Side-chain changes in a nanobody against a Veillonella HTH deoR-type domain-containing protein

The target is an HTH deoR-type domain-containing protein from Veillonella: MNKKEKRRQELLNILNQSLTPLTGEELAKTYGVTRQVIVNDMATLRSAGYPIRSTVKGYEISKAATQGILRSIICRHKAEDLRTELHTIIALGGLIHNISVNHDVYGNLTAPLSIKTEADIEDFLKRQKDSASGLLSKLNDGLHTHLIEAPTMDAMEQIIKTLQDLHILVTPDK

The starting nanobody, numbered sequentially along its chain, is: QVQLVETGGGLVQPGGSLRLSCTASGFTSSNALFTWYRQAPGKQRELVAVIQSSSGYTNYTDSVRGRFTISRDNTKNMVYLQMNSLKPEDTAVYYCNVNASPSWGQGTQVTVSS

A model of the two together, with the target as the first chain:
Amino acid sequence: MNKKEKRRQELLNILNQSLTPLTGEELAKTYGVTRQVIVNDMATLRSAGYPIRSTVKGYEISKAATQGILRSIICRHKAEDLRTELHTIIALGGLIHNISVNHDVYGNLTAPLSIKTEADIEDFLKRQKDSASGLLSKLNDGLHTHLIEAPTMDAMEQIIKTLQDLHILVTPDK
Amino acid sequence: QVQLVETGGGLVQPGGSLRLSCTASGFTSSNALFTWYRQAPGKQRELVAVIQSSSGYTNYTDSVRGRFTISRDNTKNMVYLQMNSLKPEDTAVYYCNVNASPSWGQGTQVTVSS
Repeated sequence: MNKKEKRRQELLNILNQSLTPLTGEELAKTYGVTRQVIVNDMATLRSAGYPIRSTVKGYEISKAATQGILRSIICRHKAEDLRTELHTIIALGGLIHNISVNHDVYGNLTAPLSIKTEADIEDFLKRQKDSASGLLSKLNDGLHTHLIEAPTMDAMEQIIKTLQDLHILVTPDK
Repeated sequence: QVQLVETGGGLVQPGGSLRLSCTASGFTSSNALFTWYRQAPGKQRELVAVIQSSSGYTNYTDSVRGRFTISRDNTKNMVYLQMNSLKPEDTAVYYCNVNASPSWGQGTQVTVSS
């Protein structure tokens, strides 16, 4: 995960935890970047499907657009693990909002991926099976990022721990 | 509609073995993912093992890797969990699931105690 992606993940976490909007100036100081870099980060996050609002008081995550805890997770898996990854997240109460992949030429590629139910999983898998193009994650050796949502922090932690134990989630320190 | 029935639980000493069975019905069988979960008192339900019906591909969480084996009977709609080298921390109600179904069975109790 590069410096920009790490910063964007941290921006999501701080916005999700904040009770009030955070200004671009505050965020710029926090991460040692210019305000314009924060503006670009927020635009990138919005295009990836995150419900970030720009208000006169700063940036916030719209709680009306999401009802739970948001987390960006990094995964690596072979095609055999795809079904396990999707079903694990859904079975433990999670939702999947998007997929992102780093491309060495085009940078970060993000696509919406609204998977909320088993039926959504089966629809996605059918489309993937019928596609000549294959999985987006294939562009970077199976490495990809999801924005996921869970109803509680306990559910989120369980999803993350389970994906770690299955060796699907990439832990940043090892 | 998906229906799940778990059997095979019981009381066993540490180091012992048990074989759990799951009958699953009401689902389309191609590309099905069968999963075993367990839930100890006061804890969240946790994933233990998975098997894909079409490929036979399996995966396990670290707490059971090397000790538990998930398998499927090709002639029946049955999934098994062979549990070896059981430890007291394996004590839980064990549940199976298919394709992230919101429907759950009653589970089967496994108790590992001397």

All structures and binding outcomes here are computed predictions, with no measurements behind them.

The first step changes Leu33 to Ser and Tyr57 to Thr in the starting binder, which serves as the reference. The predicted interaction loses much of its strength. In the reference, Leu33 of CDR1 rests against target Arg83 and His87, while Tyr57 of CDR2 lies against target Glu80 and Asp81 and hydrogen-bonds to the latter. The variant has no reliable modelled position, perhaps because the shorter side chains leave these surfaces uncovered.

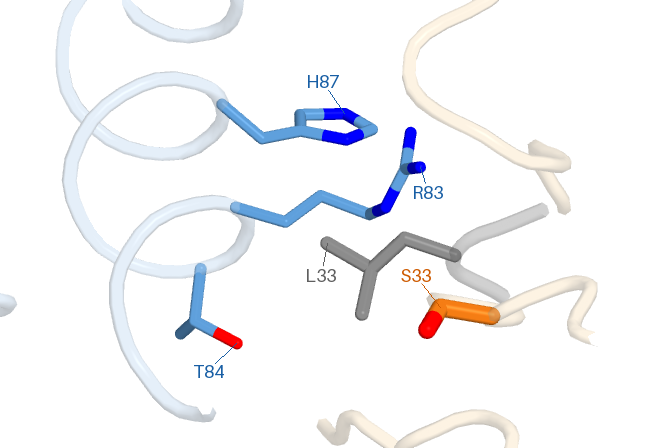
Leu33 to Ser near target Arg83 and His87, with the old side chain gray, the new one orange and target residues blue. Throughout, dashed lines are the polar contacts of just the one model drawn; the text goes by what most predictions agree on, which may be fewer bonds.

Should binder Leu33 change to Tyr and Tyr57 to Asp, recognition of the target is expected to deteriorate sharply. No dependable complex emerges. A ring may crowd the leucine's site, and aspartate would bring negative charge toward target Glu80 and Asp81.

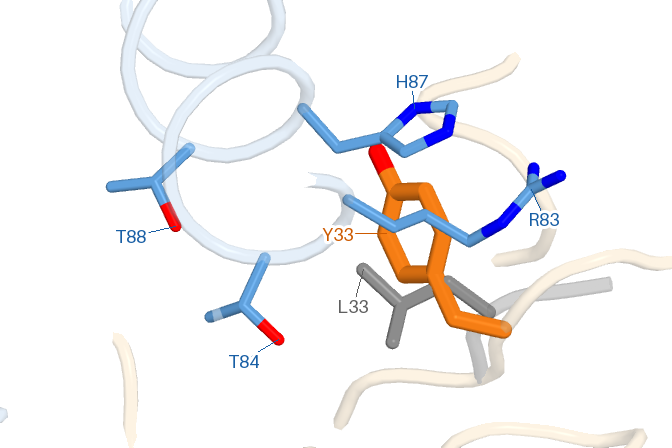
Leu33 to Tyr, overlaid on the reference pose, near target Arg83 and His87.

With Leu33 changed to Asp and Tyr57 to Phe, the binder's computed affinity comes out far behind the reference. Its placement is uncertain. Aspartate could in principle pair with target Arg83 but sacrifices nonpolar surface, and phenylalanine lacks the hydroxyl for bonding to target Asp81.

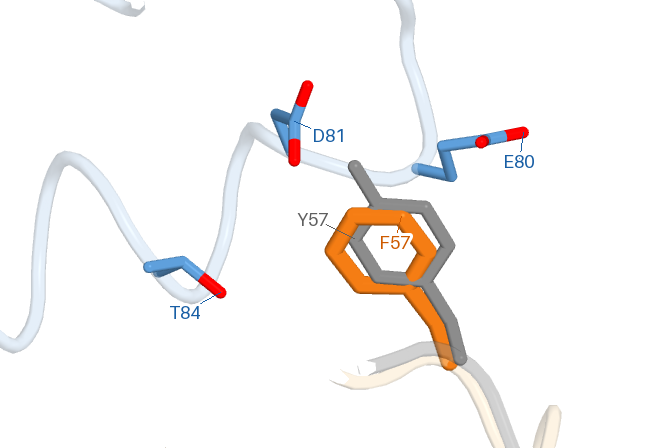
Tyr57 to Phe beside target Glu80 and Asp81.

In the variant changing Asn59 to Phe and Ala100 to Lys, the modelled bond with the target is much weaker. In the reference, Asn59 of CDR2 hydrogen-bonds to the backbone of target Leu166, and Ala100 of CDR3 nestles against target His87, Ile90 and Ala91. The new contacts cannot be assigned, but phenylalanine has no polar group to offer and lysine may be too long.

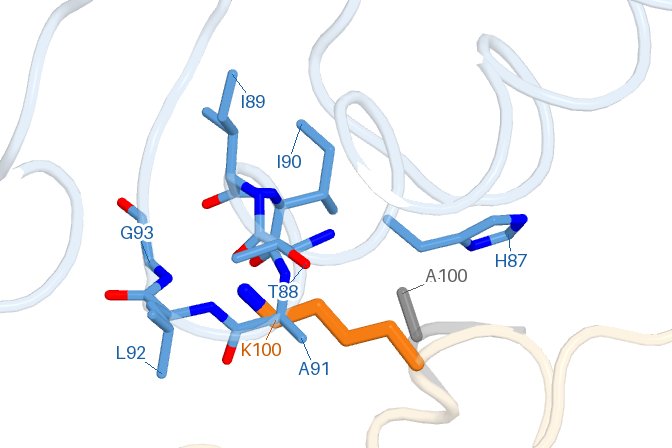
Ala100 to Lys, overlaid on the reference pose, near target His87, Ile90 and Ala91.

When binder Leu33 changes to Thr and Asn59 to Ile, the predicted interaction loses considerable strength. No clear binding geometry results. Threonine offers target Arg83 and His87 less hydrocarbon, while isoleucine removes an amide capable of hydrogen bonding, and either could be responsible.

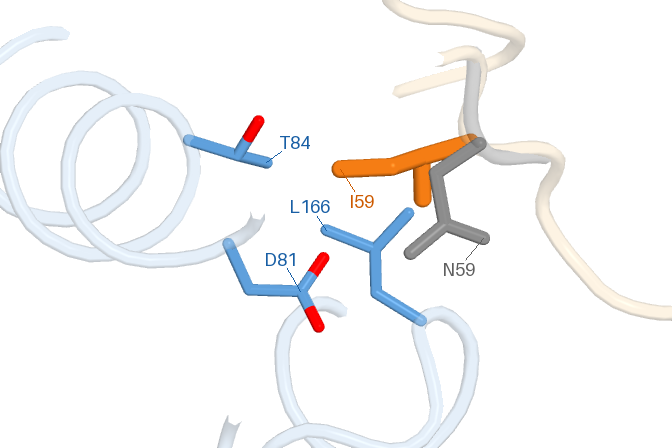
Asn59 to Ile, overlaid on the reference pose, near target Thr84 and Leu166.

Should Asn31 change to Arg and Tyr57 to Trp, recognition is predicted to deteriorate greatly. Binder Asn31, in CDR1, touches target Arg83 and forms a backbone hydrogen bond with it. The variant cannot be placed with confidence. Two neighbouring arginines may repel, and tryptophan may not reproduce tyrosine's bond to target Asp81.

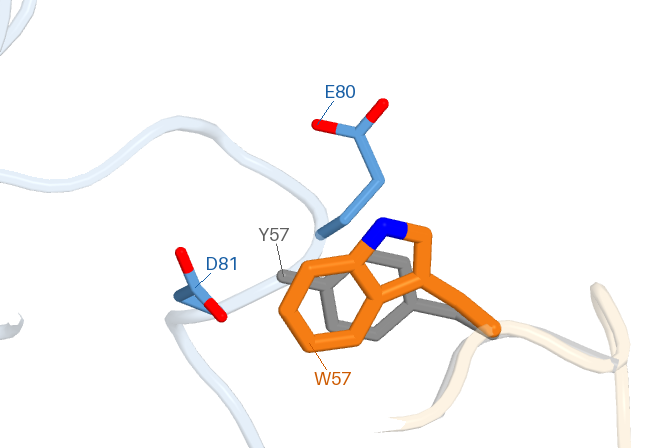
Tyr57 to Trp, overlaid on the reference pose, beside target Glu80 and Asp81.

For Leu33 to Asn with Val50 to Pro, the computed affinity falls far behind the reference. Binder Val50, in CDR2, normally sits against target Thr84, but the variant yields no trustworthy contacts. Proline may distort the strand, while asparagine makes a nonpolar contact position polar.

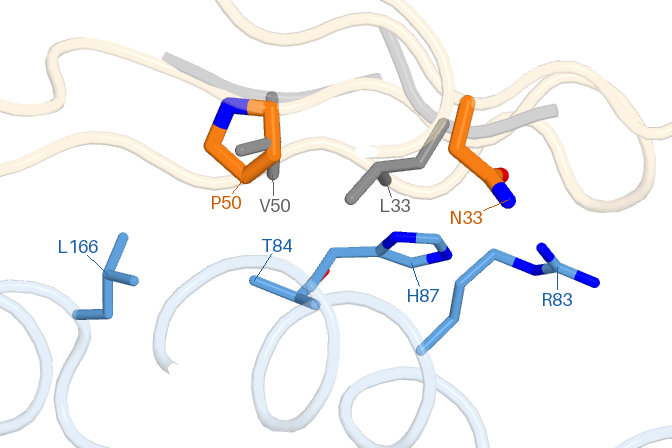
Leu33 to Asn and Val50 to Pro, overlaid on the reference pose, near target Arg83, Thr84 and His87.

In the binder changing Asn31 to Ser and Leu33 to Ile, the predicted bond is far weaker than in the reference. Both original residues lean on target Arg83, and the variant finds no settled arrangement. Isoleucine keeps leucine's size but branches nearer the backbone, so shape may matter, although the serine could equally be the cause.

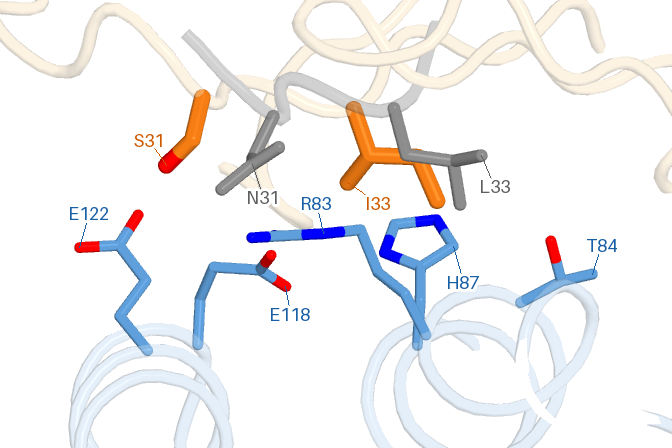
Asn31 to Ser and Leu33 to Ile near target Arg83 and His87.

With Leu33 changed to Val and Ser55 to Asp, the modelled interaction loses a great deal of strength. Binder Ser55, in CDR2, has no lasting target contact in the reference, and the variant's contacts are unresolved. Valine may fall short of target Arg83 and His87, or added negative charge may disfavor CDR2's approach to an acidic surface.

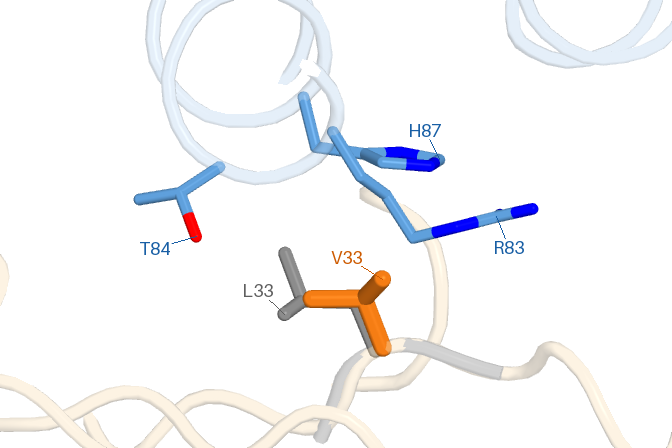
Leu33 to Val, overlaid on the reference pose, near target Arg83 and His87.

Should binder Ala100 change to Gly and Ser101 to Pro, recognition is expected to improve. Gly100 gives up alanine's seat on target His87, Ile90 and Ala91 and only grazes His87 and Glu118, while Pro101 presses on Glu118, which serine merely brushed. Binder Thr35 now meets target His87, and binder Tyr37 and Asn59 gain hydrogen bonds to target His87 and Asp81, respectively. Binder Leu47 leaves target Thr162, and binder Asn99 leaves His87. Flexible glycine beside rigid proline may let CDR3 resettle, though neither can be credited alone. This variant becomes the reference.

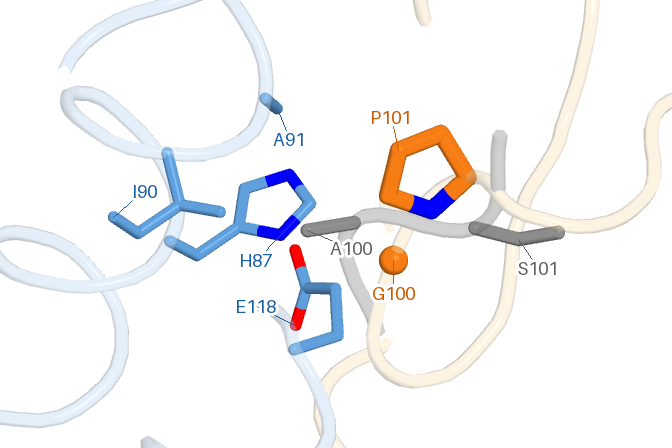
Ala100 to Gly and Ser101 to Pro near target His87, Ile90, Ala91 and Glu118.

When Leu33 changes to Ile and Gly100 to Ala, the predicted interaction loses much strength against the new reference. Binder Ile33 keeps target Arg83 but loses His87, as binder Thr35 also does. Binder Ala100 now meets target Glu122, binder Asn99 trades a hydrogen bond to target Arg83 for one to Glu118, and binder Gln52 gains contact with Arg83. The thinner packing around His87 plausibly outweighs these gains.

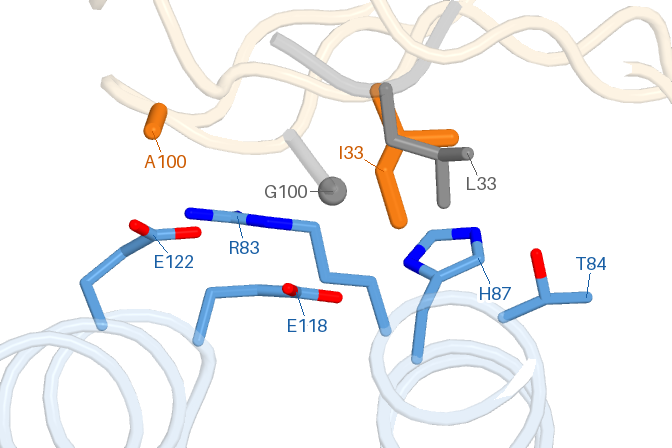
Leu33 to Ile and Gly100 to Ala near target Arg83, His87 and Glu122.

Should binder Leu33 change to Glu and Tyr57 to Asn, modelled recognition deteriorates severely. No credible complex forms. Glutamate might attract target Arg83 but would be costly to bury, and asparagine may be too short to cover target Glu80 and Asp81.

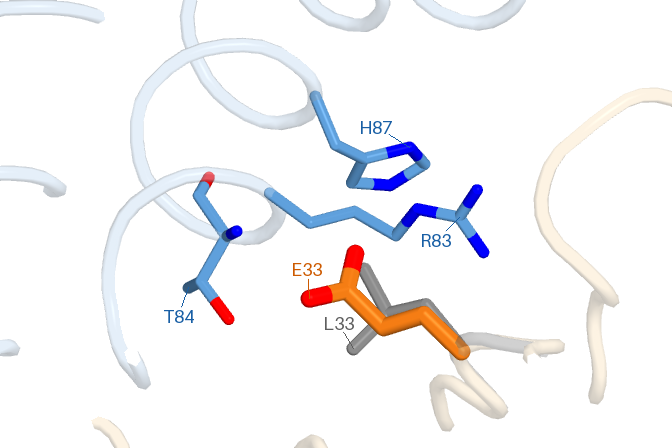
Leu33 to Glu, overlaid on the reference pose, near target Arg83 and His87.

For Val50 to Tyr with Asn59 to Trp, the computed affinity comes out far behind. In the reference, binder Val50 touches target Thr84, and binder Asn59 bridges target Asp81 and the Leu166 backbone through hydrogen bonds. The variant's position is undetermined, possibly because two large rings cannot fit this space.

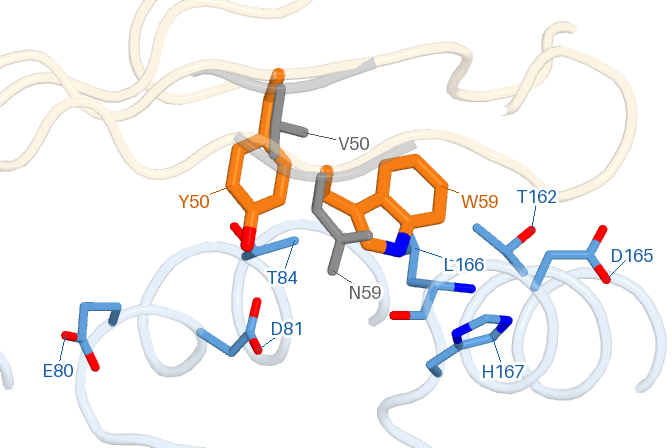
Val50 to Tyr and Asn59 to Trp, overlaid on the reference pose, near target Asp81, Thr84 and Leu166.

In the binder changing Leu33 to Val and Gly100 to Ala, the predicted bond is much weaker than in the reference. There, leucine covers target Arg83 and His87, while glycine makes only glancing contact with His87 and Glu118. The variant's contacts are too uncertain to compare, but the shorter valine may again leave a gap.

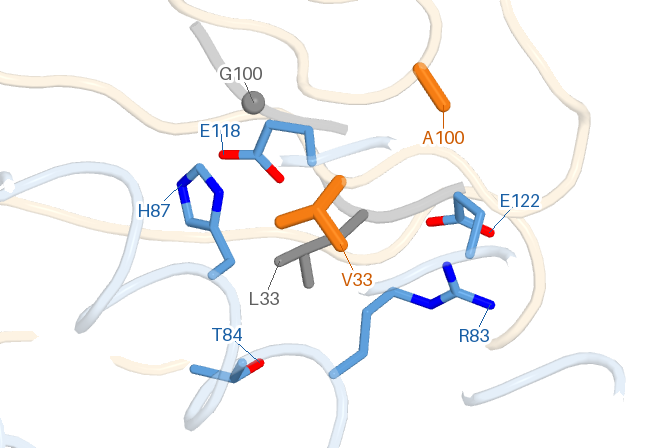
Leu33 to Val and Gly100 to Ala near target Arg83, His87, Glu118 and Glu122.

With binder Leu33 changed to Tyr and Tyr57 to Gln, the modelled interaction weakens greatly. As in the earlier step with Tyr33, no reliable placement emerges. This fits crowding near target Arg83 and His87, although both steps also shorten the side chain facing target Glu80 and Asp81.

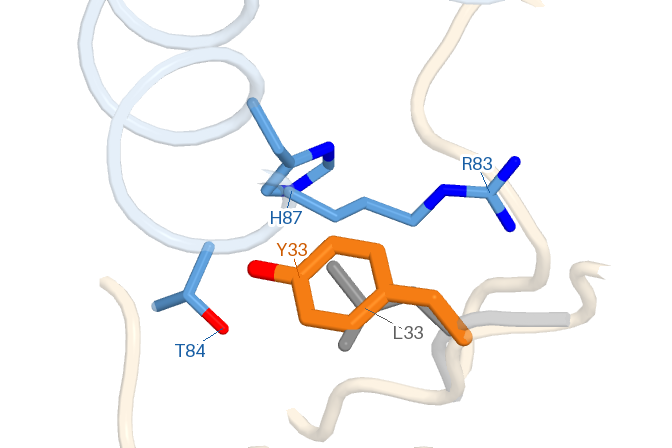
Leu33 to Tyr, overlaid on the reference pose, near target Arg83, Thr84 and His87.

Should binder Leu33 change to Val and Gly100 to Phe, recognition is expected to deteriorate steeply. The complex is poorly defined. A bulky ring may not fit where glycine skims target His87 and Glu118, but every variant with Val33 fares badly, so the ring's own effect is unknown.

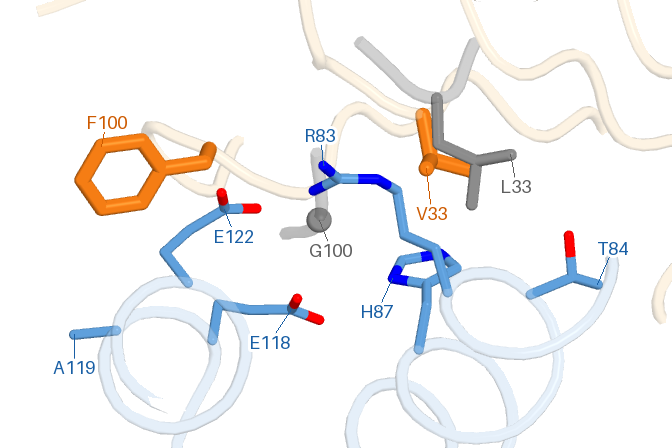
Leu33 to Val and Gly100 to Phe near target Arg83, His87, Glu118 and Glu122.

For binder Tyr57 to Arg with Gly100 to Ala, the computed affinity comes out ahead of the reference. Arg57 lies against target Glu80 and Asp81 as tyrosine did, but replaces the hydrogen bond to Asp81 with salt bridges to both. Binder Ala100 meets target Glu122, binder Asn99 hydrogen-bonds to target Glu118, and binder Leu47 regains target Thr162. Binder Thr35 exchanges packing for a hydrogen bond to target His87, while binder Asn59 lets go of target Leu166. Pairing a long, positive side chain with the acidic patch is the likeliest source of the gain, though alanine may contribute. Both changes pass into the new reference.

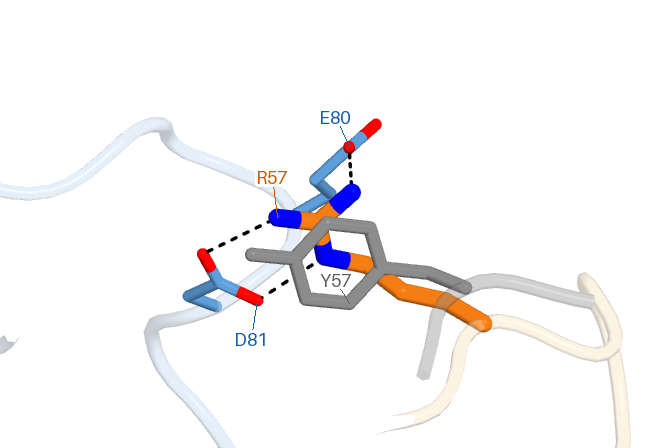
Tyr57 to Arg beside target Glu80 and Asp81.

In the binder changing Leu33 to Ile and Phe34 to Tyr, the predicted bond is far weaker than in the reference. Ile33 touches target Arg83 and His87 as leucine does, and neither ring at CDR1 position 34 holds a lasting target contact. Binder Asn31 and Gln52 gain packing against target Arg83, and binder Asn59 against target Thr84. However, binder Leu47 leaves target Leu166, binder Arg57 no longer rests on target Asp81, and binder Asn99 loses its hydrogen bond to target Glu122. These scattered shifts do not clearly explain so large a loss.

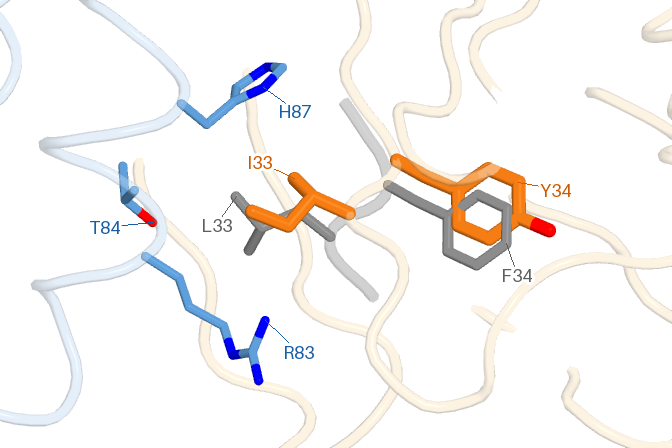
Leu33 to Ile and Phe34 to Tyr near target Arg83, Thr84 and His87.

The best design overall differs from the start by Tyr57 to Arg and Ser101 to Pro, position 100 having returned to alanine. It is predicted to bind far better than the start, with a confidently modelled interface.

Its sequence is: QVQLVETGGGLVQPGGSLRLSCTASGFTSSNALFTWYRQAPGKQRELVAVIQSSSGRTNYTDSVRGRFTISRDNTKNMVYLQMNSLKPEDTAVYYCNVNAPPSWGQGTQVTVSS

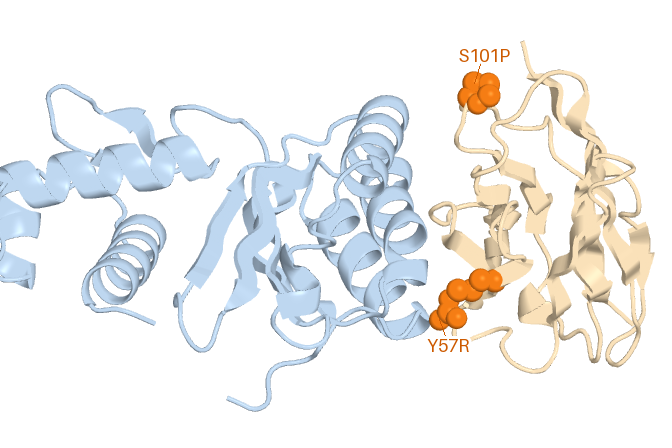
The whole final complex, with the target pale blue, the binder pale orange, and the side chains of binder Arg57 and Pro101 as orange spheres.

The predictions favor a binder that fits closely along the target helix running through Glu80, Asp81, Arg83, Thr84 and His87. At binder position 57 they favor arginine, whose reach and charge suit the two acidic residues, while variants with shorter, acidic or other aromatic replacements for tyrosine all fare badly. At position 33 they favor leucine against target Arg83 and His87. Every variant replacing it does far worse, even with isoleucine or valine, although each also carries a second change. Nearby, they favor a compact Val50 against target Thr84 and a polar Asn59 bonding to target Asp81 and Thr84, with binder Thr35 and Tyr37 hydrogen-bonding to target His87.

In CDR3, the predictions favor a small residue at position 100 followed by proline, an arrangement in which binder Asn99 hydrogen-bonds to target Glu118 and Glu122. The binder's framework, including Gln44, Leu47, Thr61 and Asp62, completes the interface along the target stretch from Gln158 to His167, but no step tests it. As far as paired changes can show, the features to avoid are large side chains at binder positions 50, 59 and 100, proline at 50, loss of the amide at 59, and negative charge facing target Glu80 and Asp81.